A phenylalanine in a loop of SfsA, a DNA/RNA nuclease from Eubacteriales, stood at the heart of this binding site, offering a hydrophobic foothold among many lysines and arginines. A helical minibinder of 63 residues was modelled against it and altered one swap at a time. All structures and changes in binding described here were predicted by computation, and none was measured.

Target sequence: MQLPVKIIRGIFIEELKNRFLCSVLIDDTLIECYVPSSCRLGNFLELSGKQVLLVPTQSPKARTRYALLAIPYKRSYILLNTGLSNKIIEESIKRRYFSFMGKRNQLMREHVIDGYKSDLYVKDSDTLIEIKSVISLNRVADFPTVFSERSLMQLNQIYELLCKGHHAAFIITSLNPYVKEIHMDRDSKLYEAMQPCLEKGMQLMAFSIGFSKEEIMIKNKLPIL

Starting binder sequence: MTREEALAVISAIEDAANSGDEETFEELVNEGTKDPNFKEVVEQLDPLDDDEFDKALVRFLLG

In silico complex, binder last:
């Protein structure tokens, strides 16, 4: 996925008392920026005083001009926008990684069935796709990183849909391209809820996401051990 | 807005962040921050770690 906008550089100053907003120093001016992340980034990353990459906001009604994109890490970047995982998987759906789904010509976003909203839906094969992002500085990323009652609810809903004859895939993405493995916490409540889904044929996959030369892409398929 | 309405807006912001719908994310954050009750609720939730934050939203949705 090519980014069609100019990337701006700044120095991250602080999270605001609203977790969807932060303060960034851009050209000696303190500017409010969006944090388009479904998790609190400060739990996983030390951002204060670090260079960050930003993109212009998308909405003409936005309260501020920029949103967080990435932080430099080693010789690459860690992405800070968790929703980019959905976009990359969507763009890559016809890749051979996903051939187990069969035909993948009709892809929908945020499809709702029986109160469950999937991240993606392959209509051709009736496959519901749930995508979870992780941010880890380790070569082996633990999953789940935090307890999520929402994720438990989603897995219970997916189980019911699998019992009705739908198909499903659960995809873990690492926004750090240096992660080489996902470690599944098999003692977690999330894994306990996942087991019935796996027994009903839900596919479990993981990928690392890279960012280079203003392009975001799947870097590697990751083992889940 | 009410506390319940603020929690619903926060949940919608989380959904937009999860889906990568940046335009909706930005619009909901902008509109929410114009409401002093939304601002108060967001600030009350700010000290929570991610699991307690998620519990607050899910328990609201479940009733």
């Amino acid at each position: 996925m090519q980014l069609p906008v100019k990337i701006i550089r700044g120095i991250f100053i602080e999270e605001l008392k609203n977790r969807f907003l932060c303060s960034v120093l851009i050209d000696d001016t303190l500017i409010e920026c969006y944090v388009p992340s479904s998790c609190r980034l400060g739990n996983f990353l030390e951002l204060s005083g670090k260079q960050v990459l930003l993109v212009p906001t998308q909405s003409p009604k936005a309260r501020t001009r920029y949103a967080l994109l990435a932080i430099p890490y080693k010789r690459s970047y860690i992405l800070l926008n968790t929703g980019l995982s959905n976009k990359i998987i969507e763009e890559s759906i016809k890749r051979r990684y996903f051939s187990f789904m069969g035909k993948r010509n009709q892809l929908m976003r945020e499809h709702v069935i029986d109160g469950y909203k999937s991240d993606l839906y392959v209509k051709d094969s009736d496959t519901l796709i749930e995508i979870k992002s992780v941010i880890s500085l380790n070569r082996v990323a633990d999953f789940p990183t935090v307890f999520s009652e929402r994720s438990l609810m989603q897995l219970n809903q997916i189980y019911e849909l699998l019992c009705k004859g739908h198909h499903a895939a659960f995809i873990i993405t690492s926004l750090n391209p240096y992660v080489k493995e996902i470690h599944m916490d098999r003692d977690s409540k999330l894994y306990e809820a996942m087991q019935p889904c796996l027994e009903k044929g839900m596919q479990l996959m993981a990928f690392s996401i890279g960012f280079s030369k203003e392009e975001i892409m799947i870097k590697n398929k990751l083992p889940i051990l | 807005m009410t506390r319940e309405e603020a929690l619903a807006v926060i949940s919608a912001i989380e959904d937009a962040a999860n889906s990568g719908d940046e335009e909706t994310f930005e619009e909901l954050v902008n509109e929410g921050t114009k409401d002093p009750n939304f601002k108060e609720v967001v600030e009350q939730l700010d000290p929570l770690d991610d699991d307690e934050f998620d519990k607050a939203l899910v328990r609201f949705l479940l009733g």

The binder's first two helices gathered around that phenylalanine, F20. Its third helix lay beside target K17 and N18, and its fourth presented aspartates to target R19 and R150.

The first design made the swap V42I in helix 3 and came out ahead of the starting binder in the prediction. Valine had rested against target N18. Isoleucine kept that contact and also reached target F20, while binder T33 settled against target R63. The extra carbon probably extended the hydrophobic cover over the ring. This design became the current lead.

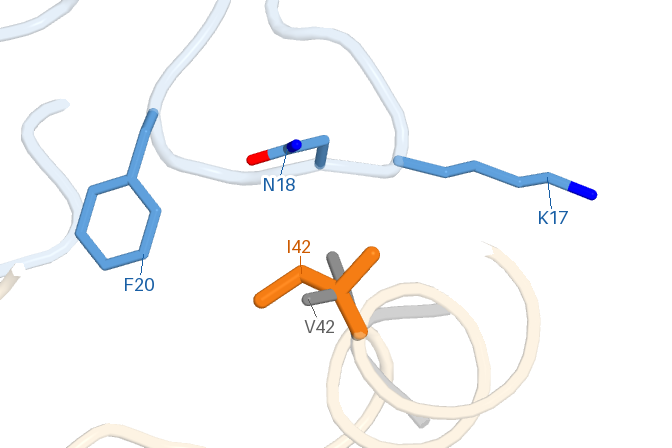
V42I beside target K17, N18 and F20, with the old side chain gray, the new one orange and target residues blue. These views use one predicted model apiece and draw its polar contacts as dashes; the discussion ignores those that don't recur across predictions.

With P47A, in the loop after helix 3, the binder was predicted to bind more weakly. Neither residue touched the target consistently, but contacts shifted elsewhere: binder D46 gained a hydrogen bond to the backbone of target R19, for example, while binder D50 lost its packing against target C39 and V146. Proline restricts the backbone and may have held its neighbours in place, and it was retained.

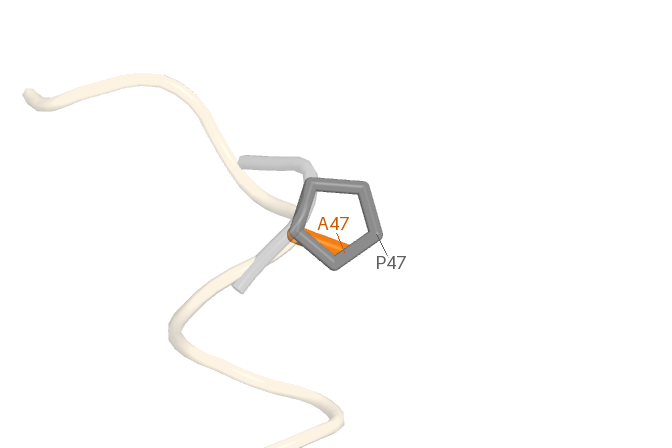
P47A, with no target residue near enough to be drawn.

The helix 3 swap D46S was predicted to be advantageous. Aspartate had leaned on target K17 and held target R40 through a salt bridge and a backbone hydrogen bond. Serine instead hydrogen-bonded to the backbone of target K17 and R19 and nestled against target N18 and R19, while the backbone of binder P47 took up the bond to R40. A small hydroxyl group fitted close to this loop was apparently worth more than the charge pair. The current lead now carried V42I and D46S.

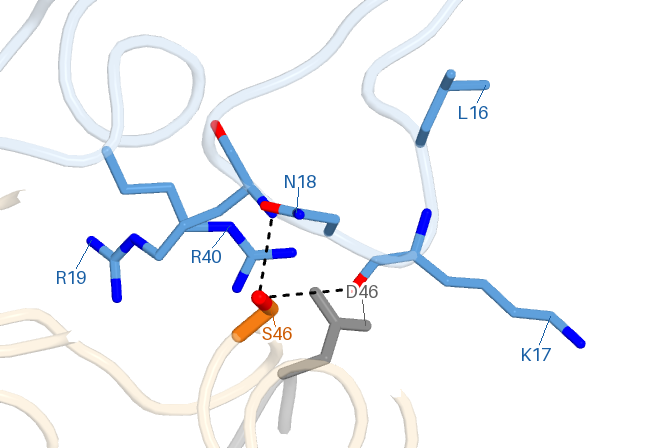
D46S with target L16, K17, N18, R19 and R40.

N30S, in helix 2, left the prediction about where it was. Both side chains hydrogen-bonded to the backbone of target K61 and touched target R63, and serine also met target A62. Either small polar residue seemed able to do the job, and the lead kept asparagine.

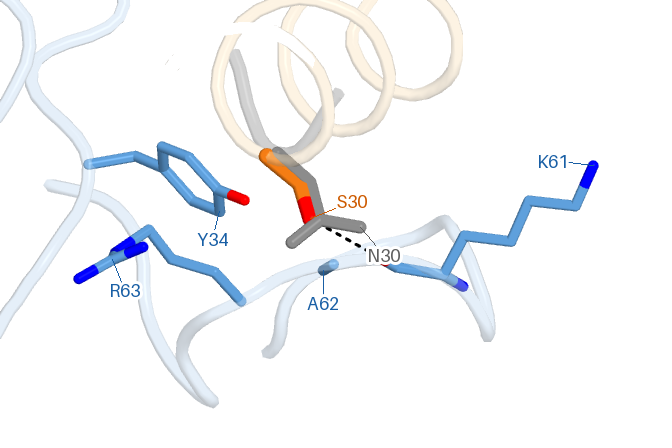
N30S with target Y34, K61, A62 and R63.

Earlier in the same helix, E22S was predicted to be tolerated, without a gain, and was not adopted. Serine stayed against target Q58 but gave up glutamate's hydrogen bond to target N81 and its salt bridge with target K87. Those bonds may have added little overall, since polar groups must shed water to pair.

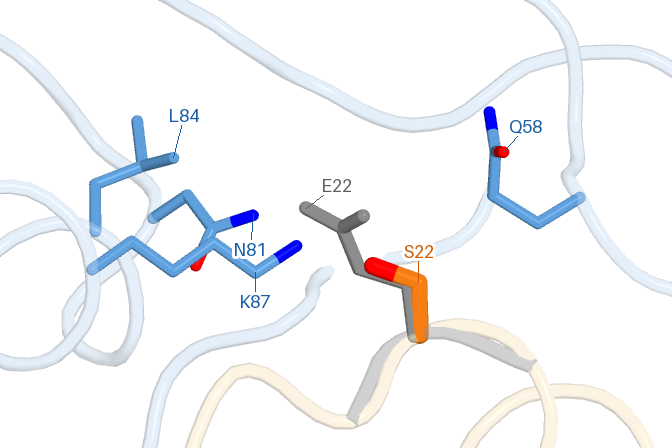
E22S with target Q58, N81, L84 and K87.

The next design returned to the loop with P47I and fell far behind the current lead in the prediction. Proline's backbone had accepted a hydrogen bond from target R40, but the variant could not be placed reliably on the target, so its contacts were unknown. With both alanine and isoleucine rejected, the loop seemed to depend on the shape that proline imposed.

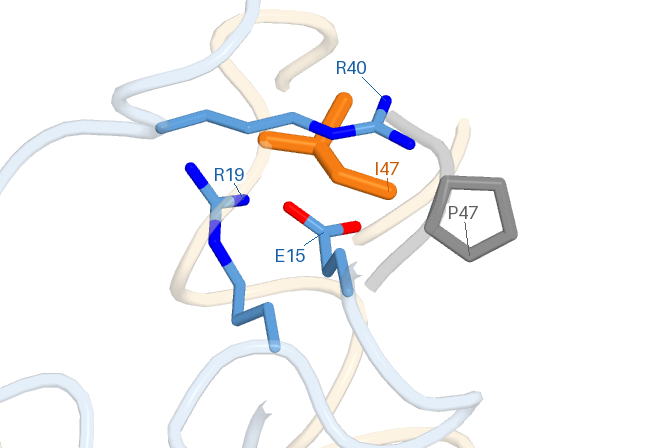
P47I overlaid on the earlier design's pose, with target E15, R19 and R40.

A17Y, in helix 1, made the binder less likely to bind, by the model. Alanine had sat against target S37 and S38, its backbone bonded to that of target G83. Tyrosine also reached target F20 and P36, and its backbone bonded to target T82 instead. Nearby, binder D15 lost its salt bridge with target K117, and binder N18 its hydrogen bond to target S38. The large ring probably disturbed a close-fitting helix, and alanine stayed.

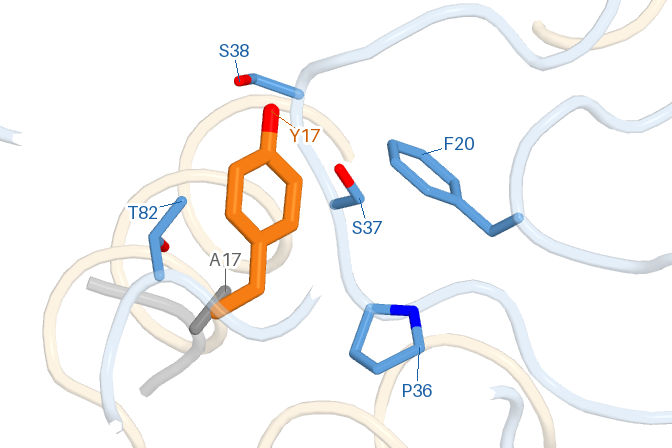
A17Y with target F20, P36, S37, S38 and T82.

The design carrying F25Y in helix 2 was inferior by the score and was set aside. Phenylalanine had lain among target F20, Y34, V35 and P36. Tyrosine kept these neighbours and added hydrogen bonds to the backbone of F20 and V35, but binder E14 lost contact with target S38, and binder A17 with target S37. Making room for a hydroxyl in this hydrophobic patch may have cost more than its bonds returned.

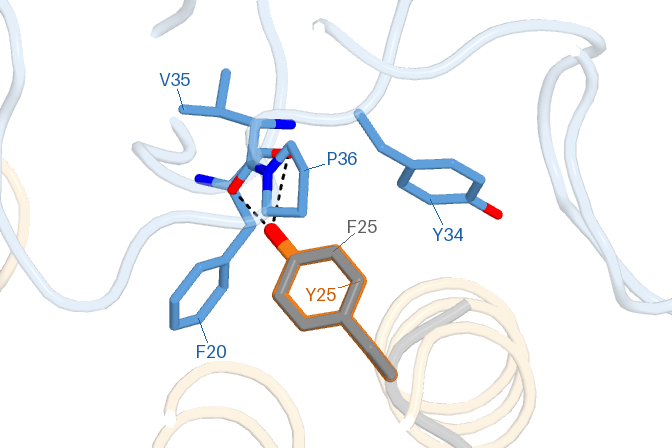
F25Y with target F20, Y34, V35 and P36.

In helix 4, L57F came out level with the current lead in the prediction. Leucine had only grazed target R150, and phenylalanine found no lasting partner. Binder L61 gained contact with R150, while binder D54 lost its hydrogen bonds to the backbone of target E149 and R150. These changes may have offset each other, and leucine remained.

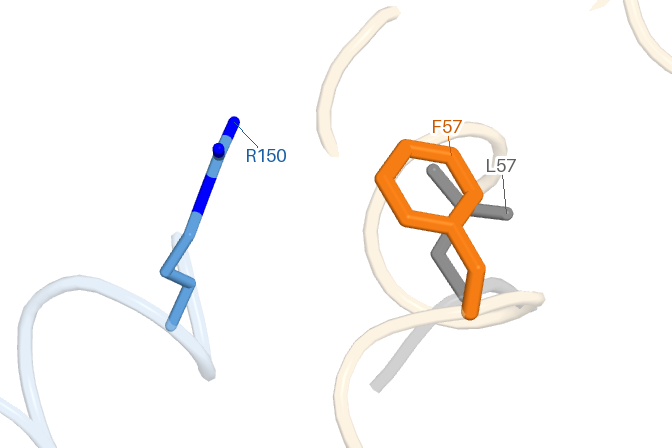
L57F with target R150.

D50S, also in helix 4, was predicted to be damaging. Aspartate had formed a salt bridge with target R19, fitted against target C39 and R40, and hydrogen-bonded to the backbone of R40. Serine made only a hydrogen bond to target N43. Unlike at binder position 46, it apparently found too little to replace the carboxylate's interactions, so the lead kept D50.

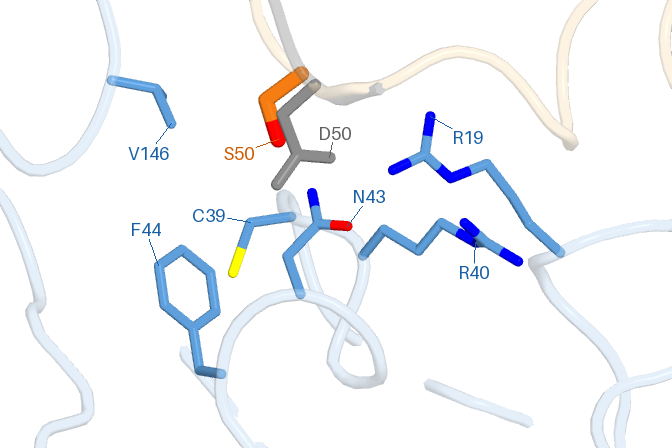
D50S with target R19, C39, R40, N43, F44 and V146.

Introducing F38P into helix 3 made binding far less likely, by the model. Phenylalanine had merely brushed target N18, and the variant gave no trustworthy arrangement of the complex, so contacts did not explain the loss. Proline lacks the amide hydrogen used in helical bonding, and it may have upset the binder's own fold, as might losing the aromatic ring. The swap was discarded.

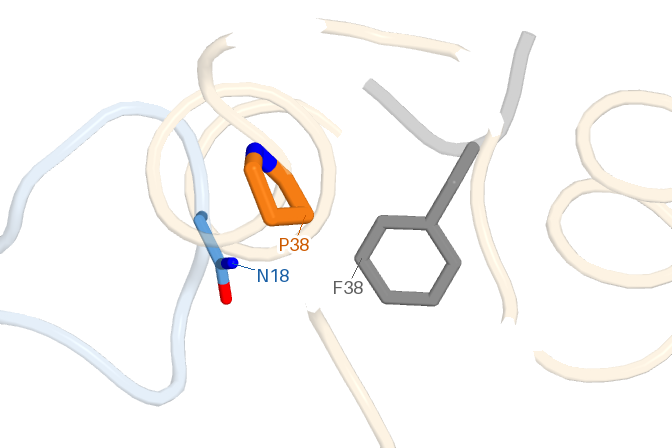
F38P overlaid on the earlier design's pose, with target N18.

Near the end of helix 4, L62T made no clear difference to predicted binding and was not carried forward. Threonine touched target M153 as leucine had, suggesting that this contact did not require a large hydrophobic side chain.

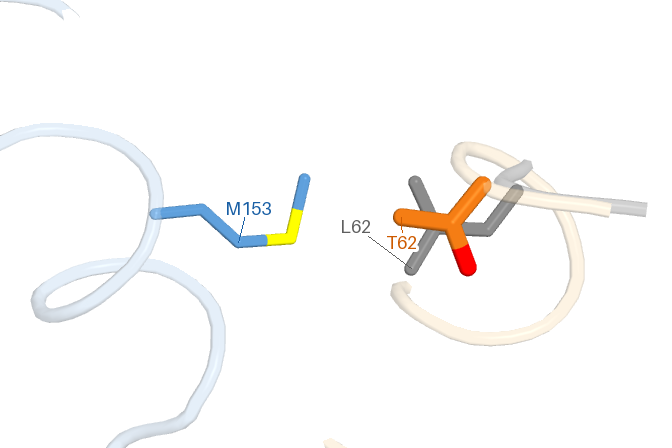
L62T with target M153.

The model treated S19A, at the end of helix 1, as neutral. Alanine still lay against target E110 but could not supply serine's hydrogen bond to it. That bond appeared dispensable, although the lead retained serine.

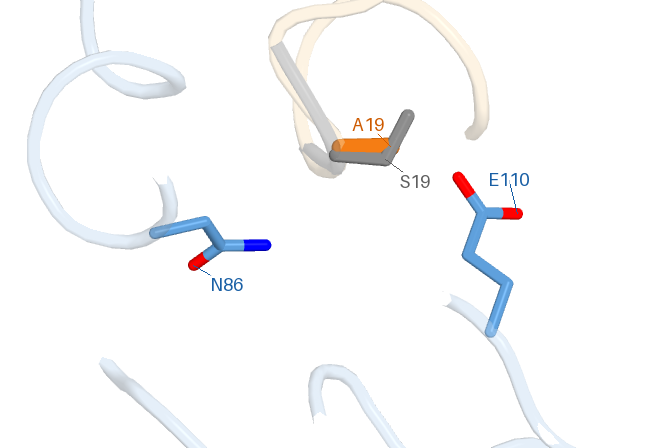
S19A with target N86 and E110.

A design with T33N in helix 2 was neither superior nor inferior by the score. Threonine had touched and hydrogen-bonded to target R63, whereas asparagine bonded to target N18. Binder L62 also lost contact with target M153. One polar partner seemed to substitute for another, and the lead was unchanged.

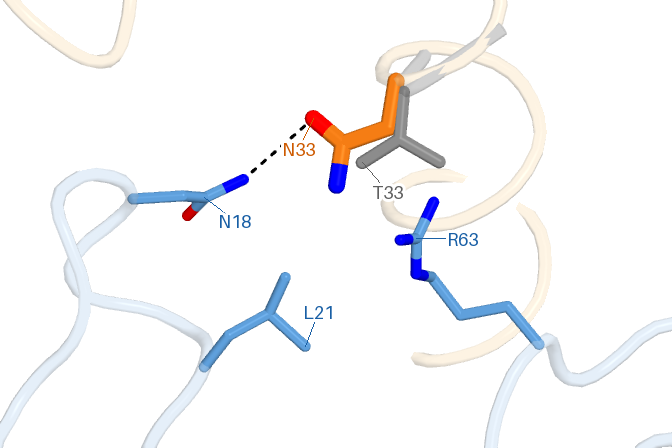
T33N with target N18, L21 and R63.

With L48Y, in the loop before helix 4, the binder was predicted to bind much more weakly, and the swap was dropped. Leucine had made only glancing contact with target R19 and R40. Tyrosine's backbone hydrogen-bonded to R19, but the binder shifted on the target. Binder D15 lost its salt bridge with target K117, and binder A17 lost both its contact with target S38 and its backbone bond to target G83. The bulkier loop residue may thus have unseated helix 1 from a distance.

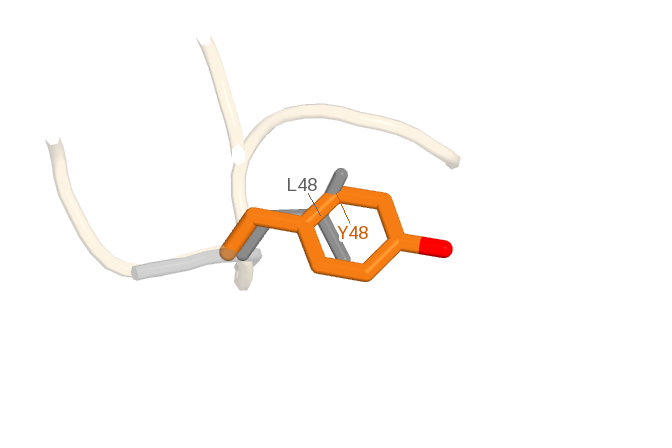
L48Y, with the old binder overlaid on the new pose and no target residue near enough to be drawn.

The best design overall therefore combined V42I and D46S, and it came out far ahead of the starting binder in the prediction, with a confidently modelled interface.

Final binder sequence: MTREEALAVISAIEDAANSGDEETFEELVNEGTKDPNFKEVIEQLSPLDDDEFDKALVRFLLG

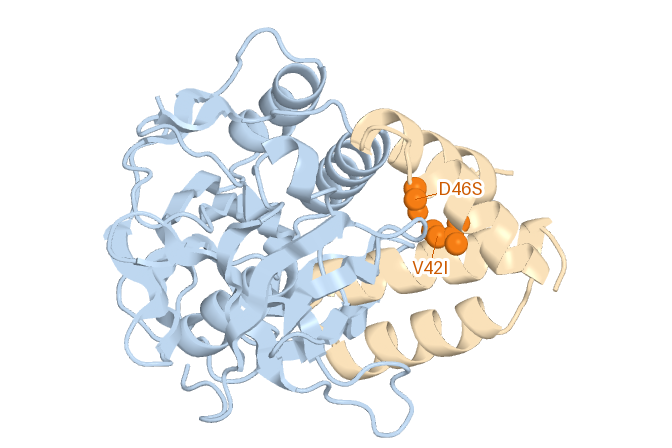
The final complex, with the target pale blue, the binder pale orange and the side chains changed by V42I and D46S as orange spheres.

The predictions favored hydrophobic cover for target F20 and its neighbours, supplied by binder I13, F25, V29 and I42. They preferred small side chains where the proteins came close: alanine at binder position 17, and serine at 46 to bond with the backbone of the target loop. Aspartate was favored at binder position 50, facing target R19 and R40. Binder D15, E26 and D54 supplied further polar contacts, though they were never varied, while positions 19, 22, 30, 33, 57 and 62 each tolerated the one alternative tried. By the model, the changes to avoid in the binder were tyrosine at 17, 25 or 48, serine at 50, proline at 38 within helix 3, and replacement of the loop proline at 47.